Nanobody variants against the adapter protein ClpS 2

The target is ATP-dependent Clp protease adapter protein ClpS 2: MSDSPVDLKPKPKVKPKLERPKLYKVMLLNDDYTPREFVTVVLKAVFRMSEDTGRRVMMTAHRFGSAVVVVCERDIAETKAKEATDLGKEAGFPLMFTTEPEE

The starting binder is a nanobody (VHH): QVQLVESGGGMVQPGGSLRLSCAASGFTFSNYGMSWVRRAPGKGPEWVSTIRSSDGKTSYADSVKGRFTISRDNAKNTLYLQMNSLKPEDTALYYCATFVEIGGEDSFHWGQGTQVTVSS

Predicted structure:
Amino acid sequence: MSDSPVDLKPKPKVKPKLERPKLYKVMLLNDDYTPREFVTVVLKAVFRMSEDTGRRVMMTAHRFGSAVVVVCERDIAETKAKEATDLGKEAGFPLMFTTEPEE
Amino acid sequence: QVQLVESGGGMVQPGGSLRLSCAASGFTFSNYGMSWVRRAPGKGPEWVSTIRSSDGKTSYADSVKGRFTISRDNAKNTLYLQMNSLKPEDTALYYCATFVEIGGEDSFHWGQGTQVTVSS
């Protein structure tokens, strides 16, 4: 049984470095050509949004020119933004997702 | 010069069928995904269907699923939309769209459209 008290003895703690994890926003940019339903499809497929959440994010981008899709670690944000943008490109639309630092 | 030319539209009764074509030129057709989009009077663009270049996967809006079939013939540089069981709600200008990279520059293209009118 590996949960013995010996396994619970103090272990060297990796002290969390004060260094903040730099977070990045994935941004959906509005365009005049990509149909709203398609934008919603991409938000559901790549970012696992519900139908209702995807429509709200899409409408935010429509109203304000852009919308925050998710805030996450840089590599994940860049990967997701590229995946979503590539889905638009494969469908023949100028759909654009970008990243920017939070703050 | 990228060109997309739609054809095959017309007037048809409810329940009828039409086959739309989109003739493409000015780019390597087989390398790029294509979509059909429609615009009904007084409405914004509505996505109809997509066919991907990478694996040929097709997808459809819920409103047309089971009735419409997208296809492409890369040898003829032509995209198709087979429309069956047409309804008055399908009345719209139908156009094809693509997003291509030529000389390192991305550009979006769509054609002039072909009118489909479904009425008694």

The site on the target includes the helical residues E37, F38, V41, L87, K89, E90 and A91, and the loop residues D32, Y33, P35, G92, F93 and P94. The starting nanobody meets it with all three CDR loops and with framework residues V37, W47 and W110. Numbering runs sequentially along each chain and follows no antibody scheme. All structures and binding outcomes here are computed, not measured. Each variant is compared with its parent, the best design up to that point.

What does R52->K do in the binder's CDR2?

Result: The variant ranks about level with the parent, which is retained. Arginine rests against target E90, while lysine only grazes L87 and E90. The positive charge is preserved, and the closer contact made by arginine appears to add little.

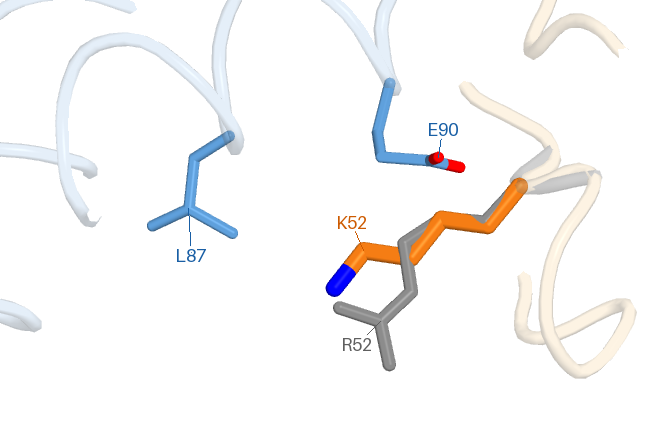
R52->K beside target L87 and E90, with the old side chain in gray, the new one in orange and target residues in blue. Here and below, any dashes link polar atoms that lie close in one sampled model; the description keeps to bonds found in a majority of the models.

How does T98->Q fare in CDR3?

Result: It is predicted to weaken binding and is set aside. Threonine makes only slight contact with target G92, and the glutamine variant has no reliably modelled position on the target. So small a contact does not explain the loss, though a longer polar side chain may disturb the base of the loop.

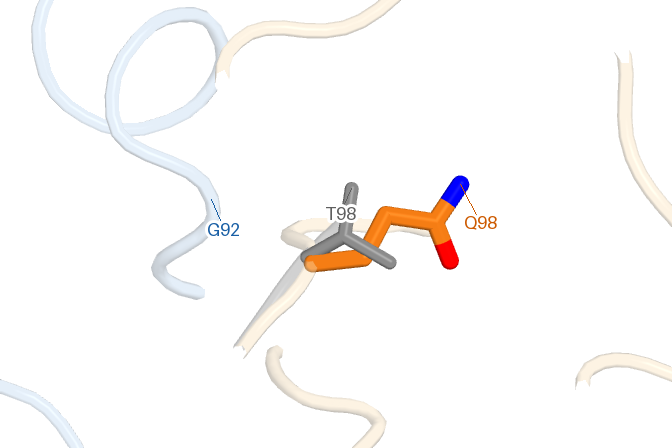
T98->Q near target G92, with the variant laid onto the parent's pose.

What follows from S35->G, which removes a side chain in CDR1?

Result: The variant ranks far worse, so serine stays. S35 forms a hydrogen bond to the backbone of target A91 and lies against F93. Glycine has no hydroxyl to make that bond, a plausible reason why no dependable complex emerges.

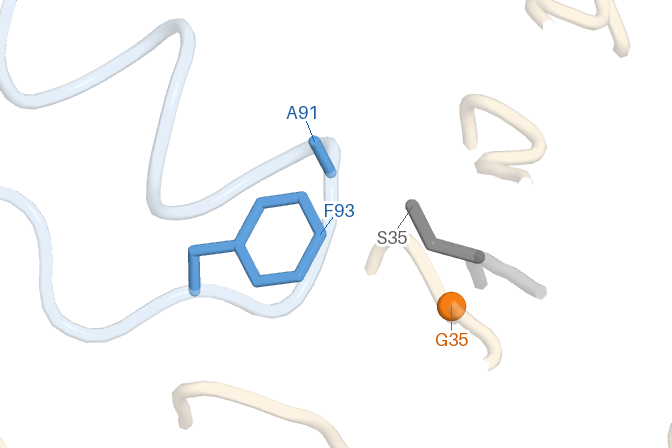
S35->G with target A91 and F93.

What if the same position takes a large aromatic ring, S35->W?

Result: This comes out far behind in the prediction and is dropped. The binder's placement becomes uncertain. Since serine sits within hydrogen-bonding distance of the target backbone at A91, there is probably no room for an indole ring.

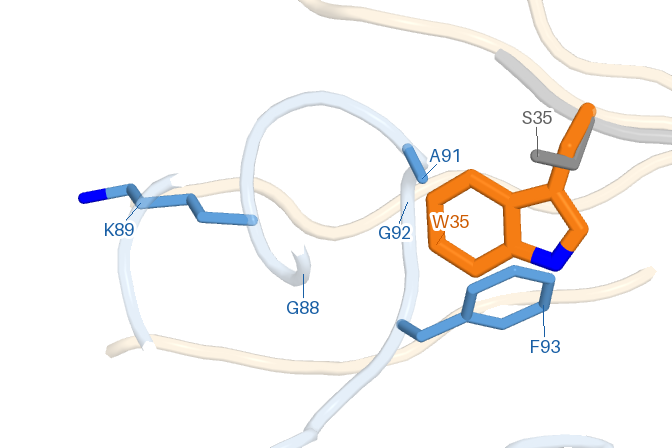
S35->W superimposed on the parent's pose, among target G88, K89, A91, G92 and F93.

How does a nonpolar replacement in CDR3, T98->L, compare with the parent?

Result: It is computed to be strongly unfavorable, and threonine remains. The light touch on target G92 gives way to a model too uncertain to read. Leucine is larger than threonine and branches farther from the backbone, so its shape may fit poorly here.

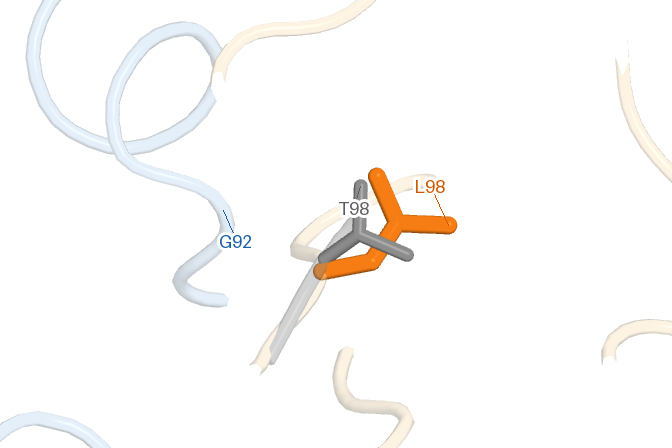
T98->L near target G92, overlaid on the parent's pose.

What is the effect of S35->Y, which keeps a hydroxyl in CDR1?

Result: The replacement is predicted to weaken binding greatly and is not kept. No trustworthy arrangement is found. Tyrosine carries its hydroxyl at the far end of a ring, so it is unlikely to reproduce serine's bond to target A91 and may crowd F93.

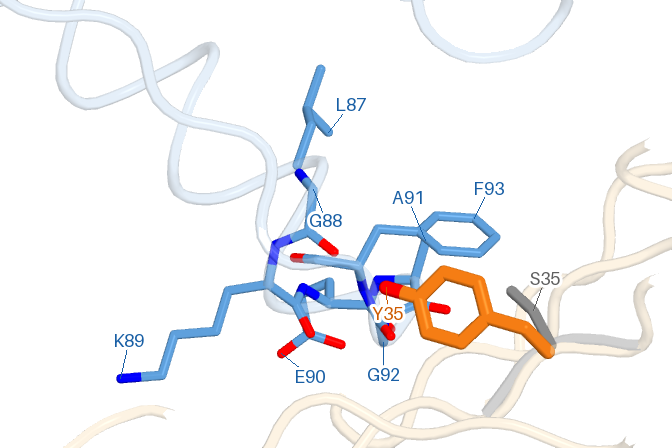
S35->Y laid onto the parent's pose beside the target stretch from L87 to F93.

What happens with A97->T at the start of CDR3?

Result: The variant ranks better and becomes the parent. Alanine only brushes target A91, G92 and F93, whereas threonine forms a hydrogen bond to the G92 backbone and presses against F93. Its hydroxyl and methyl groups seem well matched to a spot where exposed backbone adjoins an aromatic ring.

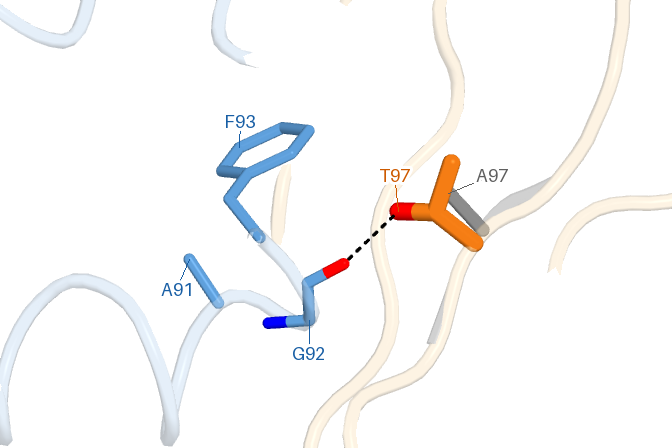
A97->T with target A91, G92 and F93.

With T97 in place, how does F99->D fare in CDR3?

Result: It is predicted to be very harmful and is discarded. Phenylalanine covers target K89, G92 and F93, and with aspartate the binder cannot be placed reliably. An acid could in principle pair with K89, but the loss of a broad nonpolar contact probably costs more.

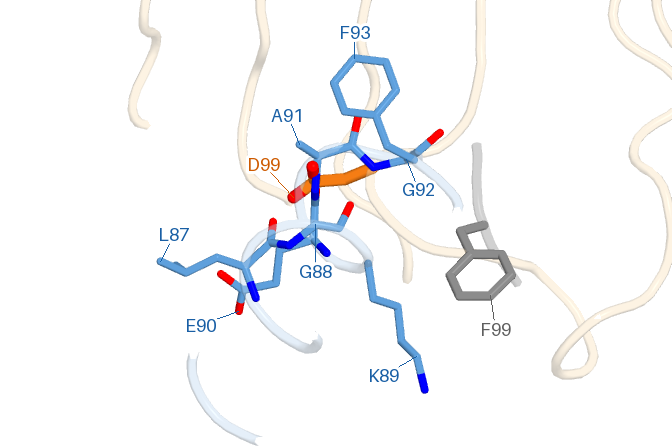
F99->D overlaid on the parent's pose, with target residues L87 through F93.

What does S35->G do in the parent that carries T97?

Result: It again ranks far worse, and S35 is retained. The side chain that bonds to target A91 and touches F93 is gone, and no convincing complex is modelled. The added backbone bond from binder T97 apparently cannot stand in for serine's.

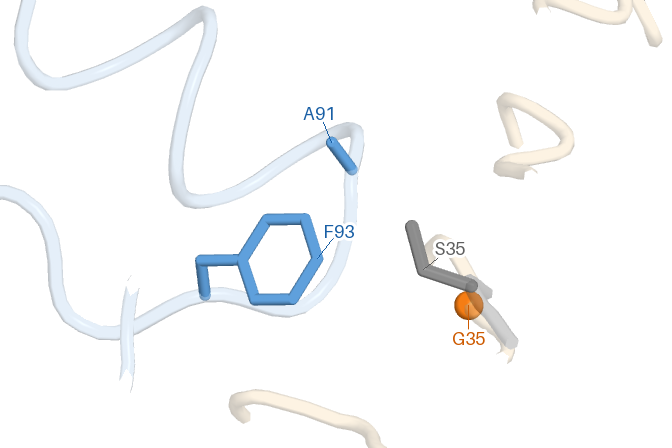
S35->G in the T97 background, beside target A91 and F93.

How does F108->L, late in CDR3, affect the prediction?

Result: The variant falls far behind, leaving the parent unchanged. F108 spans target Y33, G92, F93 and P94, linking the two loops of the site. The leucine variant has no well-defined binding mode, which suggests that the ring's reach and flat face matter beyond being nonpolar.

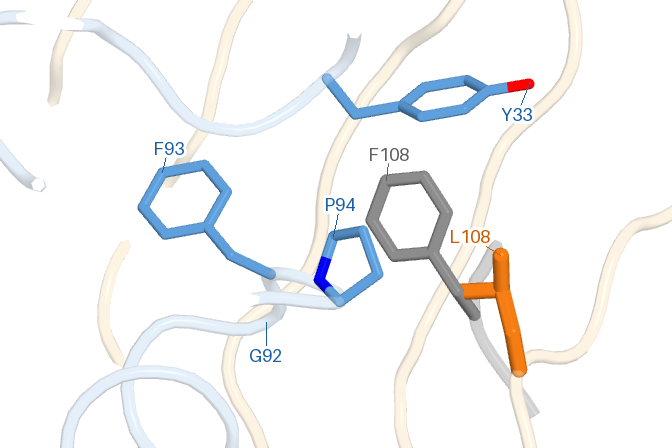
F108->L with target Y33, G92, F93 and P94.

What about a branched aliphatic side chain in CDR1, S35->I?

Result: This is computed to be highly unfavorable and is rejected. Isoleucine adds bulk near target F93 and cannot supply the hydroxyl bond to A91, and its model is unreliable. Together with glycine, tryptophan and tyrosine, it points to a need for both small size and a hydroxyl.

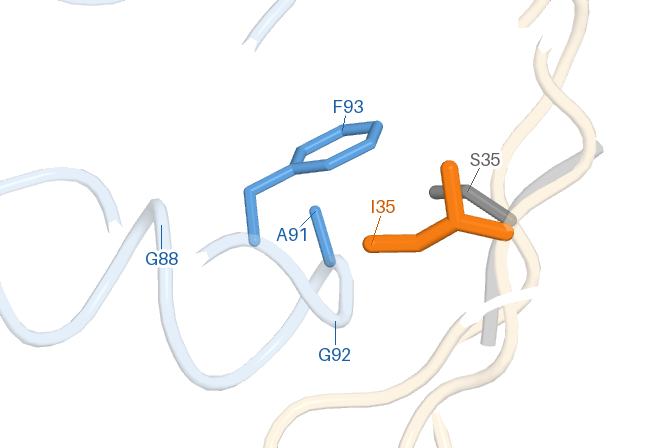
S35->I superimposed on the parent's pose, near target G88, A91, G92 and F93.

How does T98->Q behave now that its neighbor is T97?

Result: It ranks far worse than this parent and is not carried forward. Threonine still only skims target G92, and glutamine again leaves the binder's position unresolved. An effect on the shape of CDR3 seems likelier than the loss of that contact.

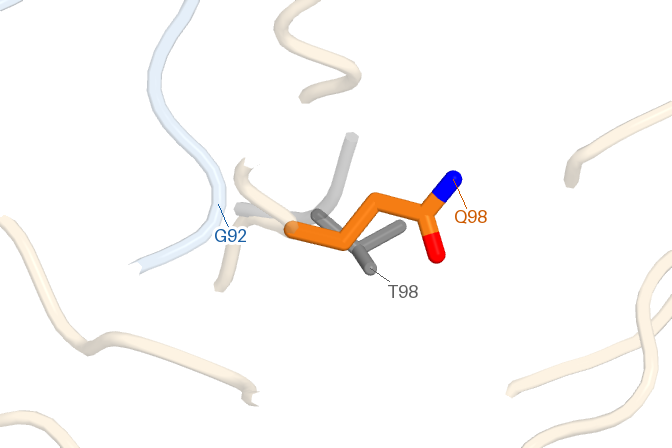
T98->Q in the T97 background, laid onto the parent's pose near target G92.

What comes of T98->V, which exchanges a hydroxyl for a methyl group?

Result: It is predicted to strengthen binding greatly, and the variant becomes the parent. Valine touches target G92 as lightly as threonine does, so direct contact does not explain the gain. Elsewhere, binder framework P45 now meets target P35. Valine keeps threonine's compact, beta-branched shape, which glutamine and leucine lack, and a nonpolar version of that shape may seat the loop better.

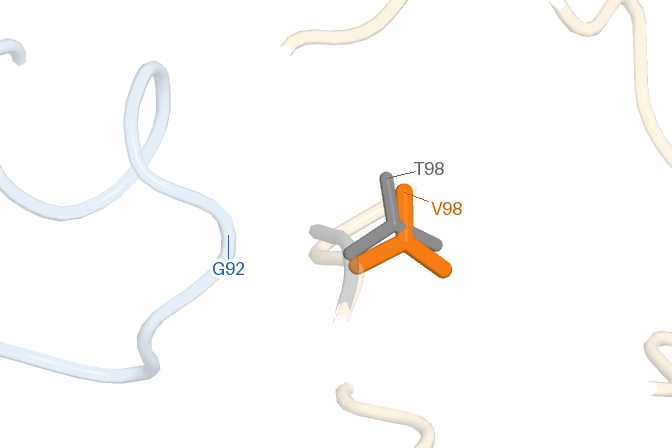
T98->V beside target G92.

On the parent with T97 and V98, what does R52->F do in CDR2?

Result: The variant comes out ahead and is carried forward. Arginine lies against target E90 alone, while phenylalanine contacts L87, E90 and A91, although binder T97 loses its contact with F93. Giving up a positive charge beside a glutamate might look costly, but neither arginine nor lysine is modelled in a salt bridge there. This face of the helix seems to suit a nonpolar ring better.

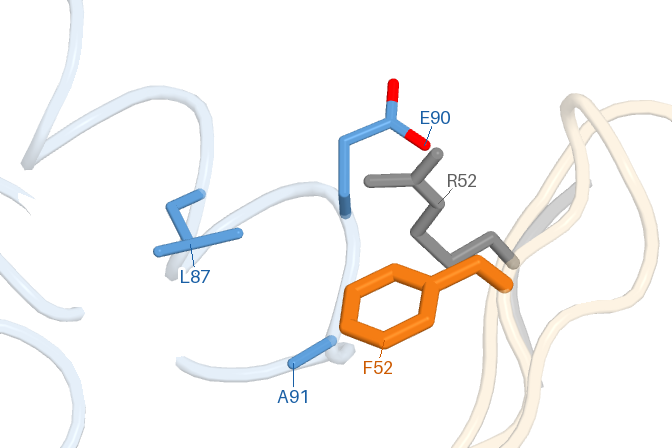
R52->F with target L87, E90 and A91.

What happens when CDR3 gives up a charge through D106->M?

Result: The replacement is predicted to be harmless but no improvement, so aspartate stays. Its salt bridge to target K89 is traded for methionine lying along the same lysine. Binder T97 regains contact with target F93, while binder F108 loses G92. These changes may roughly cancel.

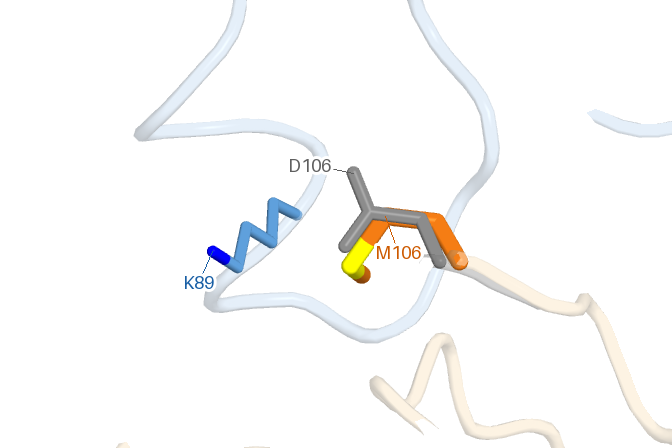
D106->M beside target K89.

How does T50->L fare in CDR2?

Result: It ranks far worse and is dropped. Both side chains contact target A91, but the surroundings shift. Binder W47 and D62 lose their contact and hydrogen bond, respectively, with target E37, binder F52 loses A91, and binder E46 comes close to the like-charged E37. A new backbone hydrogen bond from binder M34 to target E90 and renewed contact between T97 and target F93 do not compensate. The larger leucine probably pushes the interface out of alignment.

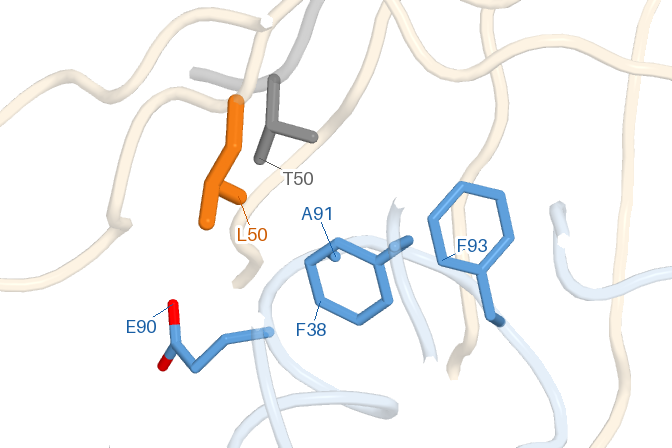
T50->L among target F38, E90, A91 and F93.

What is the effect of F99->M in CDR3?

Result: It is computed to be favorable, and this variant becomes the parent. Methionine keeps the ring's contacts with target K89, G92, F93 and P94, and binder D106 now also lies snugly against K89. A flexible nonpolar chain may follow this surface more closely than a rigid ring.

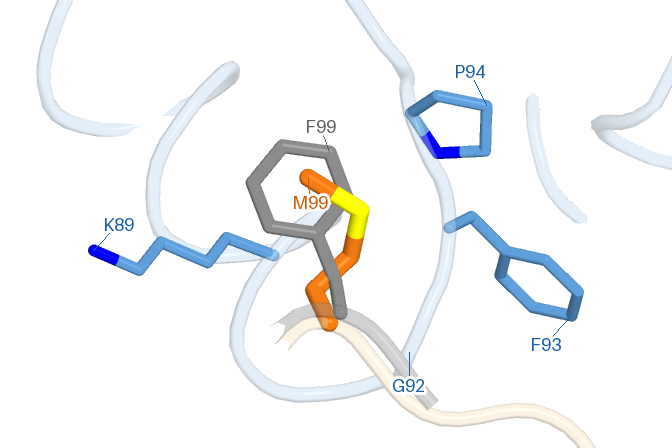
F99->M with target K89, G92, F93 and P94.

What if that position takes a charged chain of similar length, M99->E?

Result: This is predicted to weaken binding, so methionine is kept. Glutamate reaches the same target residues, K89, G92, F93 and P94, while binder F108 loses contact with G92. As with aspartate, the likely cost is a carboxylate held against a largely nonpolar patch, and no salt bridge from E99 to K89 appears to offset it.

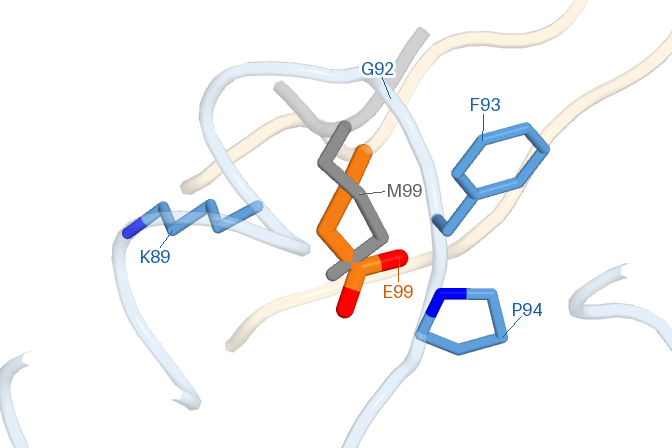
M99->E with target K89, G92, F93 and P94.

The best design overall carries R52->F + A97->T + T98->V + F99->M: QVQLVESGGGMVQPGGSLRLSCAASGFTFSNYGMSWVRRAPGKGPEWVSTIFSSDGKTSYADSVKGRFTISRDNAKNTLYLQMNSLKPEDTALYYCTVMVEIGGEDSFHWGQGTQVTVSS

It ranks far better than the starting nanobody, and its interface is predicted with confidence.

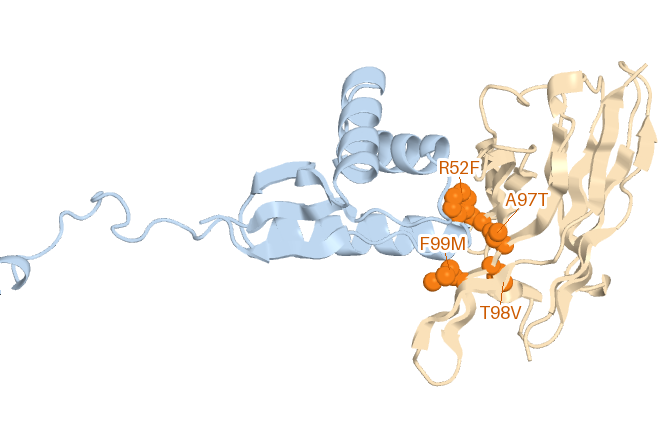
The whole final complex, with the target in pale blue, the binder in pale orange and the side chains that differ from the start as orange spheres.

For this target, the predictions favor a binder that surrounds target F93 with nonpolar contacts and bonds to the neighboring backbone through small hydroxyl side chains, S35 to target A91 and T97 to target G92. They favor phenylalanine at binder position 108 across the two loops, phenylalanine at 52 against the helix, methionine at 99, compact valine at 98 and threonine over leucine at 50. Position 106 accepts either aspartate or methionine beside target K89. Binder framework residues V37, P45, W47 and W110 cover the region around target Y33, P35 and F38, though no variant tests them.

The predictions disfavor removing or enlarging the binder's side chain at 35, longer side chains at 50 and 98, an acid at 99, and leucine in place of the ring at 108. Even beside the target's charged K89 and E90, they appear to reward close fit more than an opposite charge.